# Mutating a minibinder against a bacterial cupin protein

The target was a bacterial mannose-6-phosphate isomerase-like protein of the cupin superfamily.

Target sequence: MTDDVRNVDEALSTISDPWQPHRLVSINDYDVKVVKLRGEFVWHTHPDTDELFMVMSGRLTIQLRDRDVVLNPHDVFVVPRGVEHCPKADGDVEAVLFEPQGTVNTGDAGGDRTSELREIG

Starting binder: RRDFYYGNVEDENGNYIFLVMRFKDGKFTFEVQVKSAYDPSKPSNIELKGELKSSDPREAAEELLKIAKKKYEAVQDIDAEKILNAGQI

Folding the sequences together gives this model.
Amino acid sequence: MTDDVRNVDEALSTISDPWQPHRLVSINDYDVKVVKLRGEFVWHTHPDTDELFMVMSGRLTIQLRDRDVVLNPHDVFVVPRGVEHCPKADGDVEAVLFEPQGTVNTGDAGGDRTSELREIG
Amino acid sequence: RRDFYYGNVEDENGNYIFLVMRFKDGKFTFEVQVKSAYDPSKPSNIELKGELKSSDPREAAEELLKIAKKKYEAVQDIDAEKILNAGQI
Repeated sequence: MTDDVRNVDEALSTISDPWQPHRLVSINDYDVKVVKLRGEFVWHTHPDTDELFMVMSGRLTIQLRDRDVVLNPHDVFVVPRGVEHCPKADGDVEAVLFEPQGTVNTGDAGGDRTSELREIG
Repeated sequence: RRDFYYGNVEDENGNYIFLVMRFKDGKFTFEVQVKSAYDPSKPSNIELKGELKSSDPREAAEELLKIAKKKYEAVQDIDAEKILNAGQI
């Protein structure tokens, strides 16, 4: 009935804004997200979660404080938790992210939920 | 609480404006960073920074926007939802 197959490129084609990850699917307690990237982000860290980047098109540089990690299409790289990084896209980049659900609010004492992540579809 | 990073704002010169809220010690602090489109190898400039009064993410985002809108025409149409719904990168 409903077609449960998701296509990464089709999902990416519906996104206009860079730096806005959209949840494509979830598996266990992880999300697979798609995102368009352009320019340089900000230096930041995720203290409690690792984050996987997979490039679908373009070239992405994950800037670390001690080195740069260059990702070409179909390269995969995991930024370990606590590691400060700043993604930088050469022109237009399309990527897939893989990370745990709800990571942004797991430490709140009040039980507050994360801001709603944008969904595909 | 979490940190919020919203960088989907381009000014008339092609520079990117990033709105940043960081939660630490029960408070939000903020930065407004401007990144040059002409020379992406240059570090971004922190053009504004400070503390926000509210510990509620929505109220903090509204406060940040009030501050940023005084200086940056490019952010006039940004609302708190765009900051709060920014996904993790």

Every structure and binding effect here was predicted by computer, and none was measured.

## Gln88 to Asn

With binder Gln88 to Asn, the predicted interface was likely worse than that of the starting design, which remained the baseline. This loop mutation kept the amide and shortened the side chain by one carbon. Neither version could be placed reliably on the target, so there were no contacts to explain the difference.

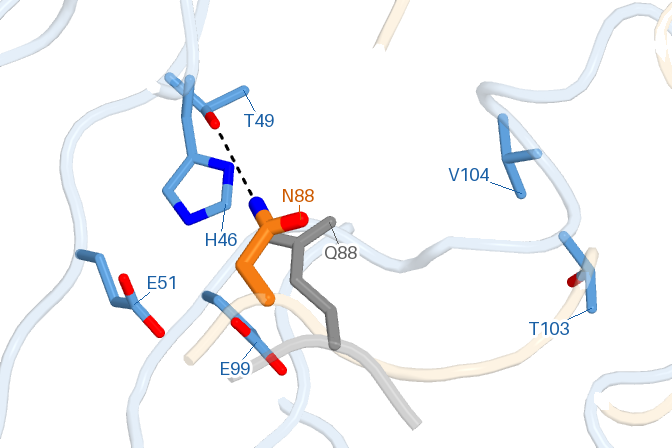
Gln88 to Asn near target His46, Glu51 and Glu99, with the old side chain gray, the new one orange and target residues blue. Throughout, dashed lines are the polar contacts of just the one model drawn; some don't hold up in repeat predictions, and the text doesn't count them.

## Gly7 to Tyr

The Gly7 to Tyr form of the binder was predicted to grip the target far more tightly, and it became the baseline. The binder now had a defined binding mode, in which Tyr7, on its first strand, lay against target Gln20.

That contact may have been only part of the benefit. Glycine is flexible and a poor strand former, whereas tyrosine suits a sheet, so the mutation plausibly steadied the strand while adding surface for packing.

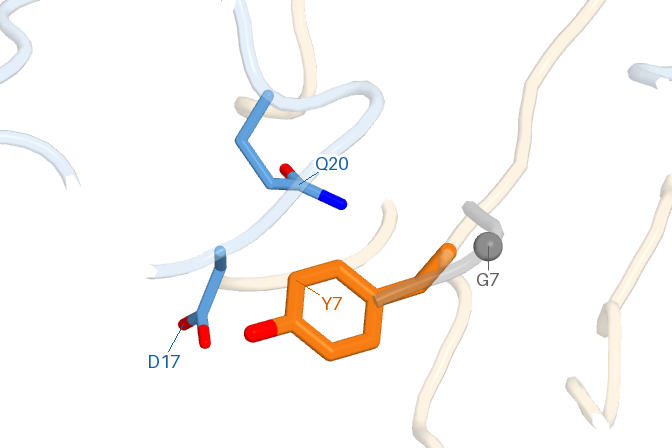
Gly7 to Tyr beside target Asp17 and Gln20, with the old binder superimposed on the new pose.

## Phe18 to Asp

Predicted affinity after binder Phe18 to Asp was reduced, and the mutation was dropped. From the second strand, the phenylalanine had rested on target Trp19, Phe41 and Val42. Aspartate found no lasting partner, probably because a small charged group was a poor match for that hydrophobic patch.

The binder also shifted, and its Tyr6, Asn8 and Tyr16 lost contacts with target Trp19. Binder Tyr7 and Asn8 gained packing against target Arg118 and Gln20, respectively, while binder Glu10 ended up near another negative charge, target Asp17.

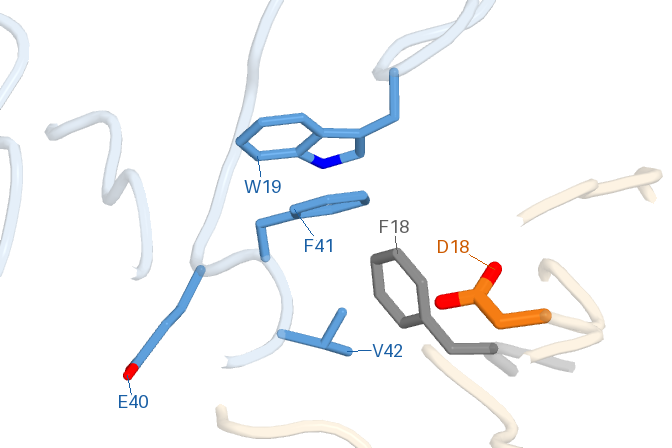
Phe18 to Asp with target Trp19, Phe41 and Val42.

## Ala37 to Gly

Modelled binding was impaired by binder Ala37 to Gly, so alanine stayed. This loop residue had only grazed target Arg38 and Gly39. Glycine made a backbone hydrogen bond to that arginine, but binder Lys35 lost its packing with target Phe41, and binder Arg58 came near the similarly charged target Arg113. Those changes, perhaps with a floppier loop, may have outweighed the new bond.

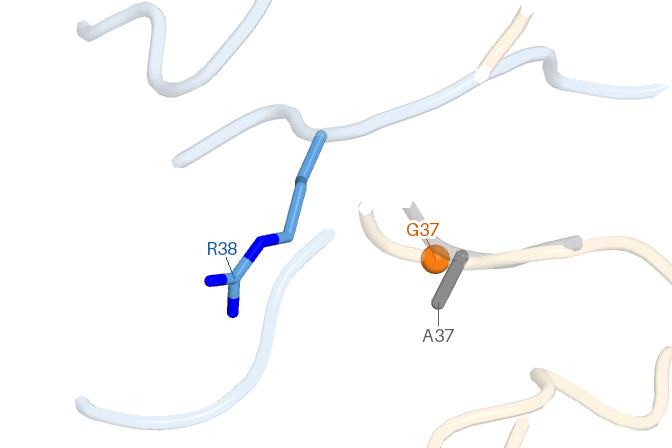
Ala37 to Gly next to target Arg38.

## Ile89 to Thr

The computed interface for binder Ile89 to Thr was likely far worse than the baseline's, and the candidate was discarded. The binder's last residue had nestled among target Trp19, Pro21, Phe41, His44, Phe53 and Pro87, with its backbone hydrogen bonded to target His44, His46 and His85.

With threonine, the complex had no dependable arrangement. Both side chains are beta-branched, but threonine is smaller and polar, which suggested that this largely aromatic pocket needed nonpolar bulk.

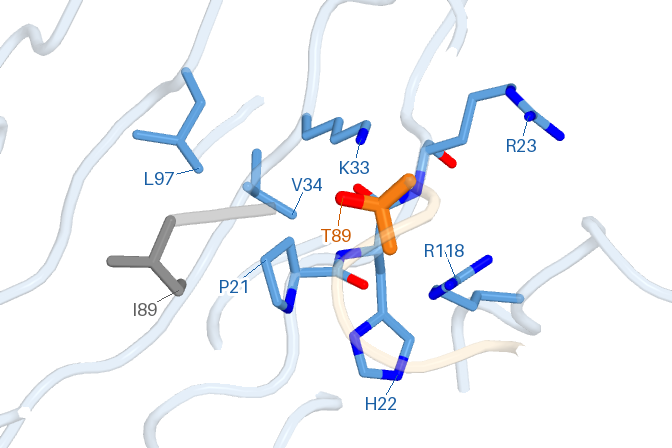
Ile89 to Thr overlaid on the earlier pose, near target Pro21, Lys33 and Leu97.

## Tyr6 to Arg and Tyr16 to Arg

A binder carrying both Tyr6 to Arg and Tyr16 to Arg was expected to hold the target much less tightly, and neither mutation was kept. Binder Tyr6 had hydrogen bonded to the backbone of target Trp19 and leaned on target Phe41. On the second strand, binder Tyr16 had covered target Pro18 and Trp19.

The double mutant could not be positioned with confidence. Flexible, charged side chains were probably poor substitutes for rings on this surface, though the blame could not be divided between them.

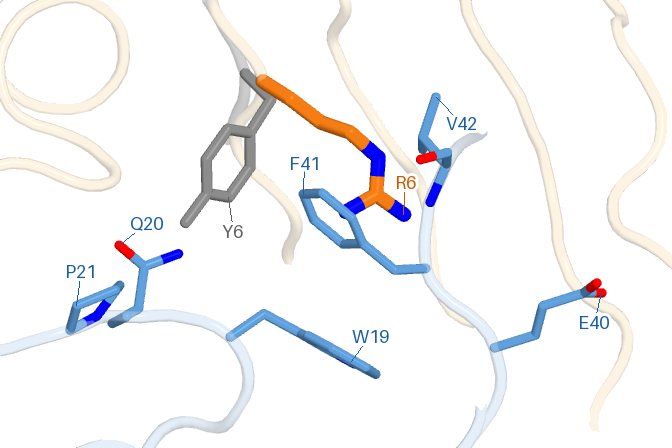
Tyr6 to Arg superimposed on the earlier pose, with target Trp19, Gln20 and Phe41.

## Gln88 to Pro

Computed affinity fell after binder Gln88 to Pro, leaving the baseline unchanged. Glutamine had both packed against and hydrogen bonded to target His46 and Glu99, and proline retained only the packing with Glu99. Next door, binder Ile89 lost its backbone bond to target His85 and its contact with target Pro87, while binder Lys35 stopped packing against target Phe41. Proline removed the side-chain amide, and its rigid ring may also have disturbed how the tail sat in the pocket.

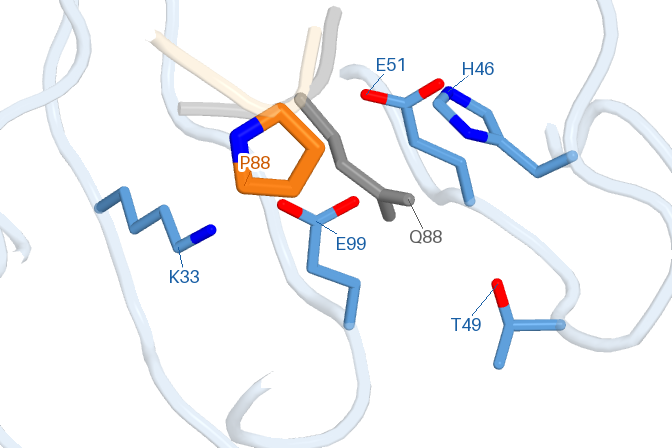
Gln88 to Pro among target Lys33, His46 and Glu99.

## Val20 to Trp

Binding under Val20 to Trp was predicted to be severely impaired, so the binder kept its valine. That second-strand residue had met target Val42 in a compact hydrophobic contact, and with tryptophan no trustworthy pose emerged. The likeliest reading was that the indole, although hydrophobic too, was too large for the space.

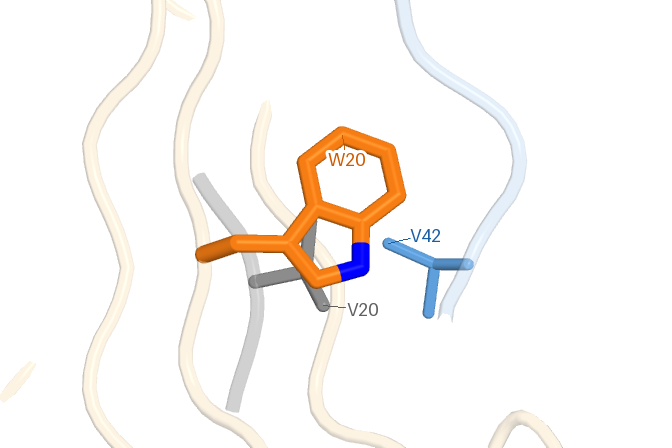
Val20 to Trp opposite target Val42.

## Phe18 to Met

For binder Phe18 to Met, the modelled interface was likely much poorer than the baseline's, and phenylalanine stayed. Methionine still reached target Phe41 but gave up target Trp19 and Val42. Binder Asn8 lost its hydrogen bond to target Gln20, and binder Tyr16 and Gln33 came off target Trp19 and Val42, respectively.

A new backbone bond from binder Ala37 to target Arg38 did not compensate. A flexible nonpolar chain apparently could not span the patch as a flat ring had.

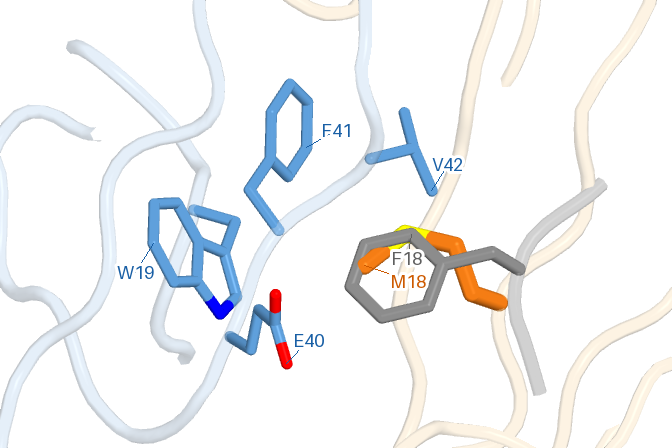
Phe18 to Met facing target Trp19, Phe41 and Val42.

## Phe18 to Val

The Phe18 to Val form of the binder was computed to grip far less tightly and was also set aside. Valine made no persistent contact with the target, and binder Tyr6, Asn8 and Tyr16 all lost interactions with target Trp19. Since valine is hydrophobic and comfortable in a strand, its short reach was the probable problem.

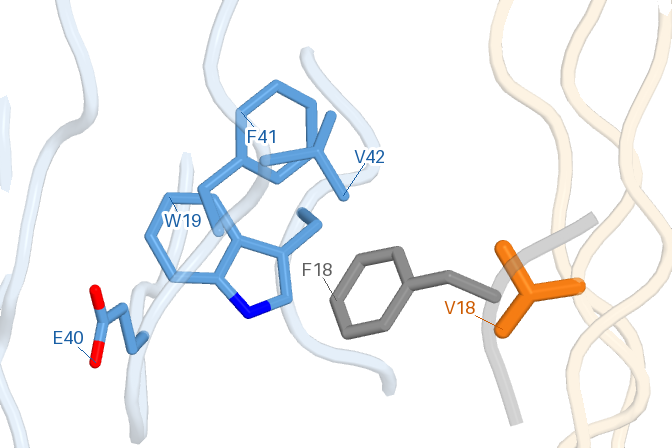
Phe18 to Val alongside target Trp19, Phe41 and Val42.

## Ser41 to Asp and Gln88 to Glu

Predicted affinity improved after binder Ser41 to Asp and Gln88 to Glu, and both loop mutations entered the baseline. Where the serine had had no stable partner, aspartate formed a salt bridge with target Lys88.

Binder Glu88 still lay against target His46, but it lost the glutamine's hydrogen bonds and put a negative charge near target Glu99. Binder Ile89 also lost its backbone bond to target His85. The salt bridge looked like the favorable change, although this candidate alone could not separate the two mutations.

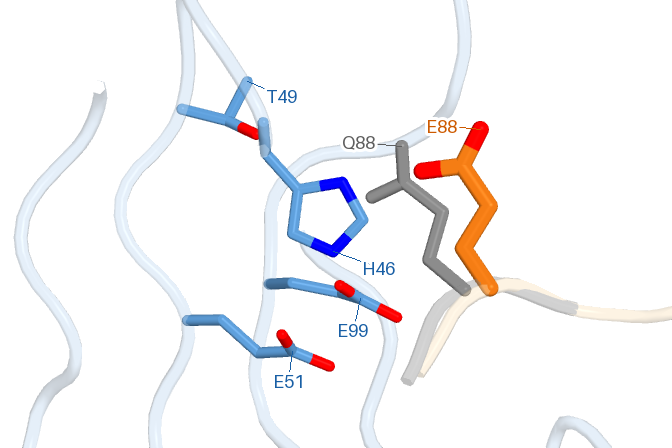
Gln88 to Glu near target His46, Glu51 and Glu99.

## Phe18 to Arg

Modelled binding was badly impaired under binder Phe18 to Arg, which was not carried forward. Without the ring that had covered target Trp19, Phe41 and Val42, the binder's placement became uncertain. Arginine had plenty of length, but burying its charge against those nonpolar residues was presumably costly.

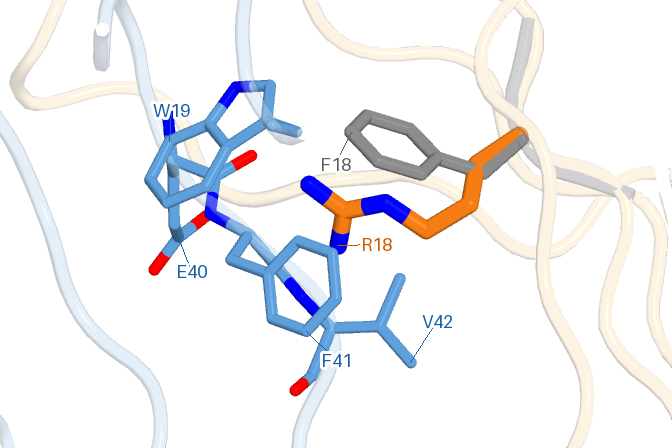
Phe18 to Arg laid over the earlier pose, with target Trp19, Phe41 and Val42.

## Asp41 to Ser

The predicted interface for binder Asp41 to Ser was likely far worse than that of the baseline, so aspartate stayed. Serine offered nothing in place of the salt bridge to target Lys88, and binder Asn85 lost contact with target Ser115.

Because this reversal left binder Glu88 in place, it isolated position 41. The result pointed to Asp41 as the source of the earlier gain, with Glu88 a passenger or even a liability.

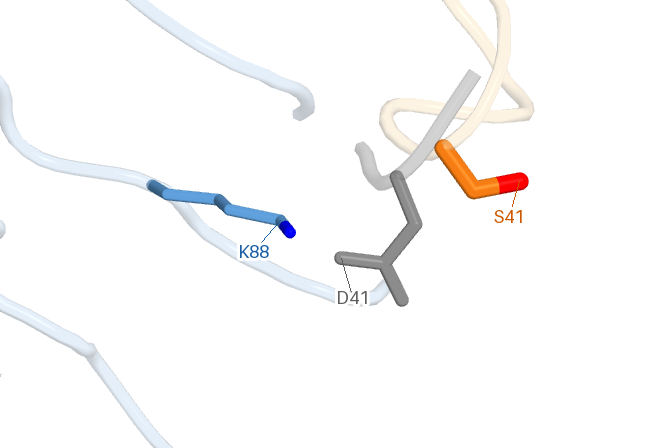
Asp41 to Ser beside target Lys88.

## Phe18 to Tyr and Glu88 to Asp

With Phe18 to Tyr and Glu88 to Asp, the binder was predicted to hold on much more weakly, and the pair was rejected. The old residues had touched the target's Trp19 patch and His46, respectively, but the new candidate gave no reliable binding mode.

The added hydroxyl may have crowded the hydrophobic patch, or the shorter acid may have fitted poorly by target His46 and Glu99. Neither mutation was tried alone, so the cause remained open.

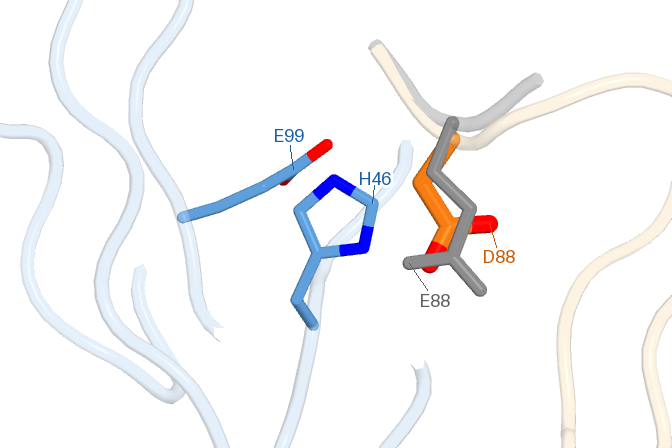
Glu88 to Asp with target His46 and Glu99.

## Asp56 to Glu

Expected affinity after binder Asp56 to Glu was essentially unchanged, and the baseline kept aspartate. Neither acid engaged the target consistently from this loop, so a charge-preserving swap probably had little to alter. Binder Asn85 lost its contact with target Ser115 here too, suggesting that this contact mattered little.

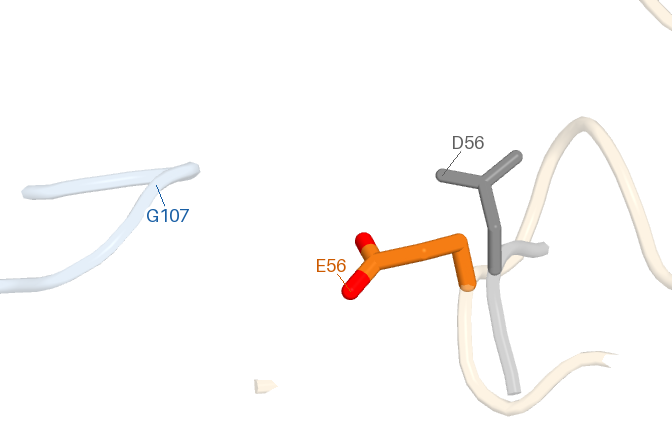
Asp56 to Glu shown with target Gly107.

## Tyr38 to Val

Binding under Tyr38 to Val was computed to be impaired, so the binder retained its tyrosine. The loop's ring had lain against target Arg38, which valine only brushed, and the contact between binder Asn85 and target Ser115 again disappeared. An aromatic face gives arginine a broad surface to rest on, and valine was probably too small to supply one.

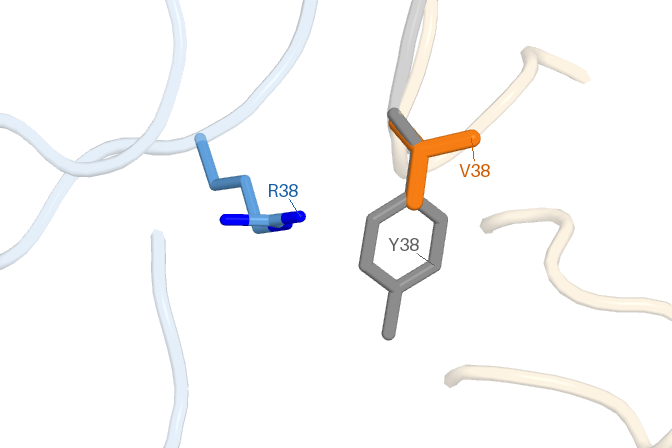
Tyr38 to Val next to target Arg38.

## Asp41 to Gln and Leu84 to His

Binder Asp41 to Gln with Leu84 to His gave a modelled interface that was likely far worse than the baseline's, and neither was adopted. Glutamine still touched target Lys88 but, being neutral, could not form the salt bridge. Position 84, in the binder's second helix, had no regular target contact before or after.

Binder Tyr16, Tyr38 and Pro40 also lost their packing with target Trp19, Arg38 and Lys88, respectively. A penalty for losing the charge agreed with the serine result, though an indirect effect of histidine on the helix could not be excluded.

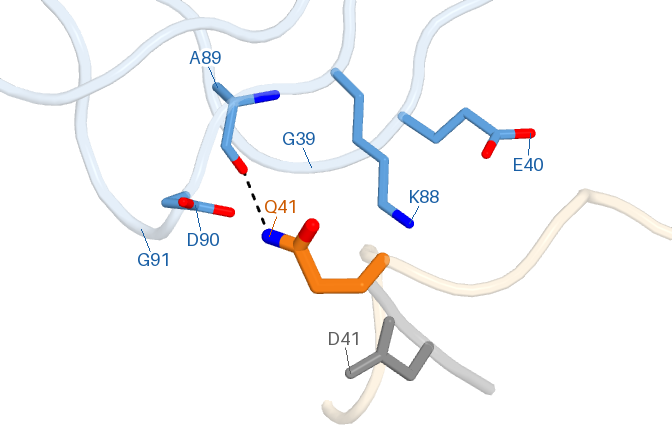
Asp41 to Gln near target Gly39, Lys88 and Asp90, with the old binder overlaid on the new pose.

## Tyr16 to Phe

The Tyr16 to Phe form of the binder was predicted to grip more tightly and became the baseline. The ring kept its contacts with target Pro18 and Trp19 and added one with target Arg38, which also formed a new salt bridge with binder Glu10. Removing the hydroxyl may have let the arginine settle against the ring, within reach of the glutamate.

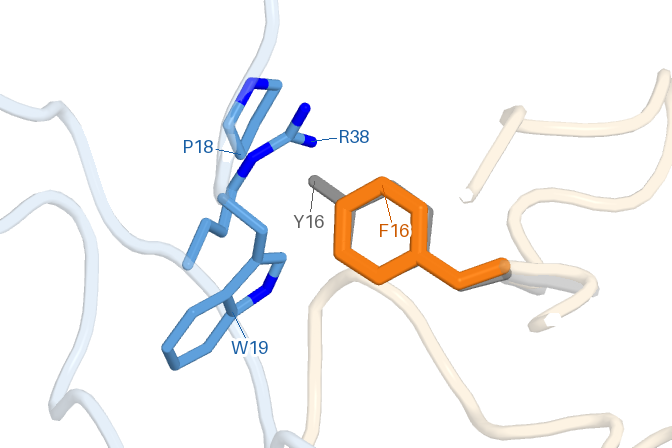
Tyr16 to Phe among target Pro18, Trp19 and Arg38.

## Phe16 to Ser

Computed affinity dropped sharply after binder Phe16 to Ser, so phenylalanine stayed. Serine kept none of the ring's contacts with target Pro18, Trp19 and Arg38. Farther away, binder Asn85 came off target Glu116, and binder Ile89 lost packing with target His44 and Pro87. The ring therefore seemed to help seat the whole binder in a way that a small polar residue could not.

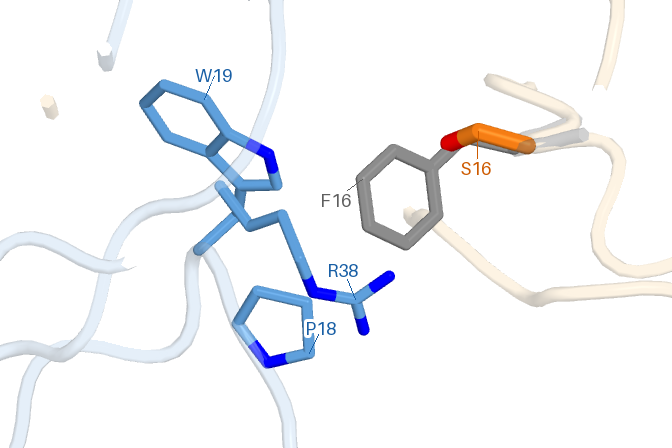
Phe16 to Ser facing target Pro18, Trp19 and Arg38.

## The best design and what this target wants

The best design combined Gly7 to Tyr, Tyr16 to Phe, Ser41 to Asp and Gln88 to Glu. It was predicted to bind far better than the start, with a confidently modelled interface.

Final binder: RRDFYYYNVEDENGNFIFLVMRFKDGKFTFEVQVKSAYDPDKPSNIELKGELKSSDPREAAEELLKIAKKKYEAVQDIDAEKILNAGEI

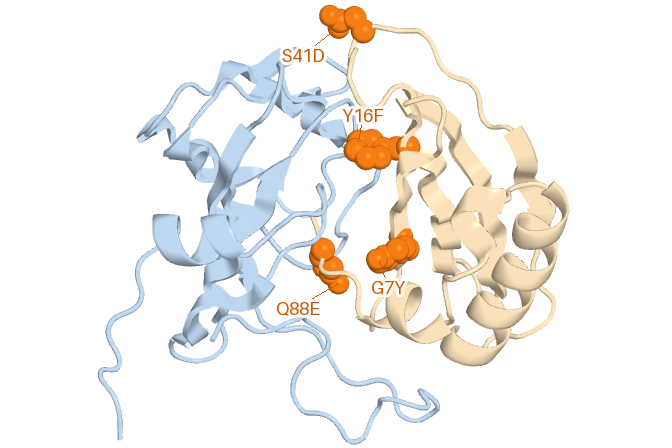
The final complex, with the target pale blue, the binder pale orange and side chains that differ from the start as orange spheres.

The predictions favored aromatic cover for the target surface formed by Pro18, Trp19, Phe41 and Val42. Binder Phe18 was central, outperforming aspartate, methionine, valine and arginine. At binder position 16, phenylalanine did better than tyrosine and much better than serine. Binder Phe4, Tyr6 and a compact Val20 filled out this face, and tyrosine was strongly preferred to glycine at position 7. The other apparent anchor was binder Ile89, with its nonpolar side chain in a pocket and its backbone bonded to target His44 and His46.

Around these contacts, the models favored an acid at binder position 41 for target Lys88, and rings at binder positions 16 and 38 for target Arg38, which also paired with binder Glu10. Binder Glu88 was never shown to help and sat near target Glu99, so the hydrogen-bonding glutamine remained a reasonable alternative.

On these predictions, the things to avoid in the binder were shrinking or charging the interface rings, extra bulk at position 20, a small polar residue at 89, proline at 88, glycine at 7 or 37, and loss of the negative charge at 41.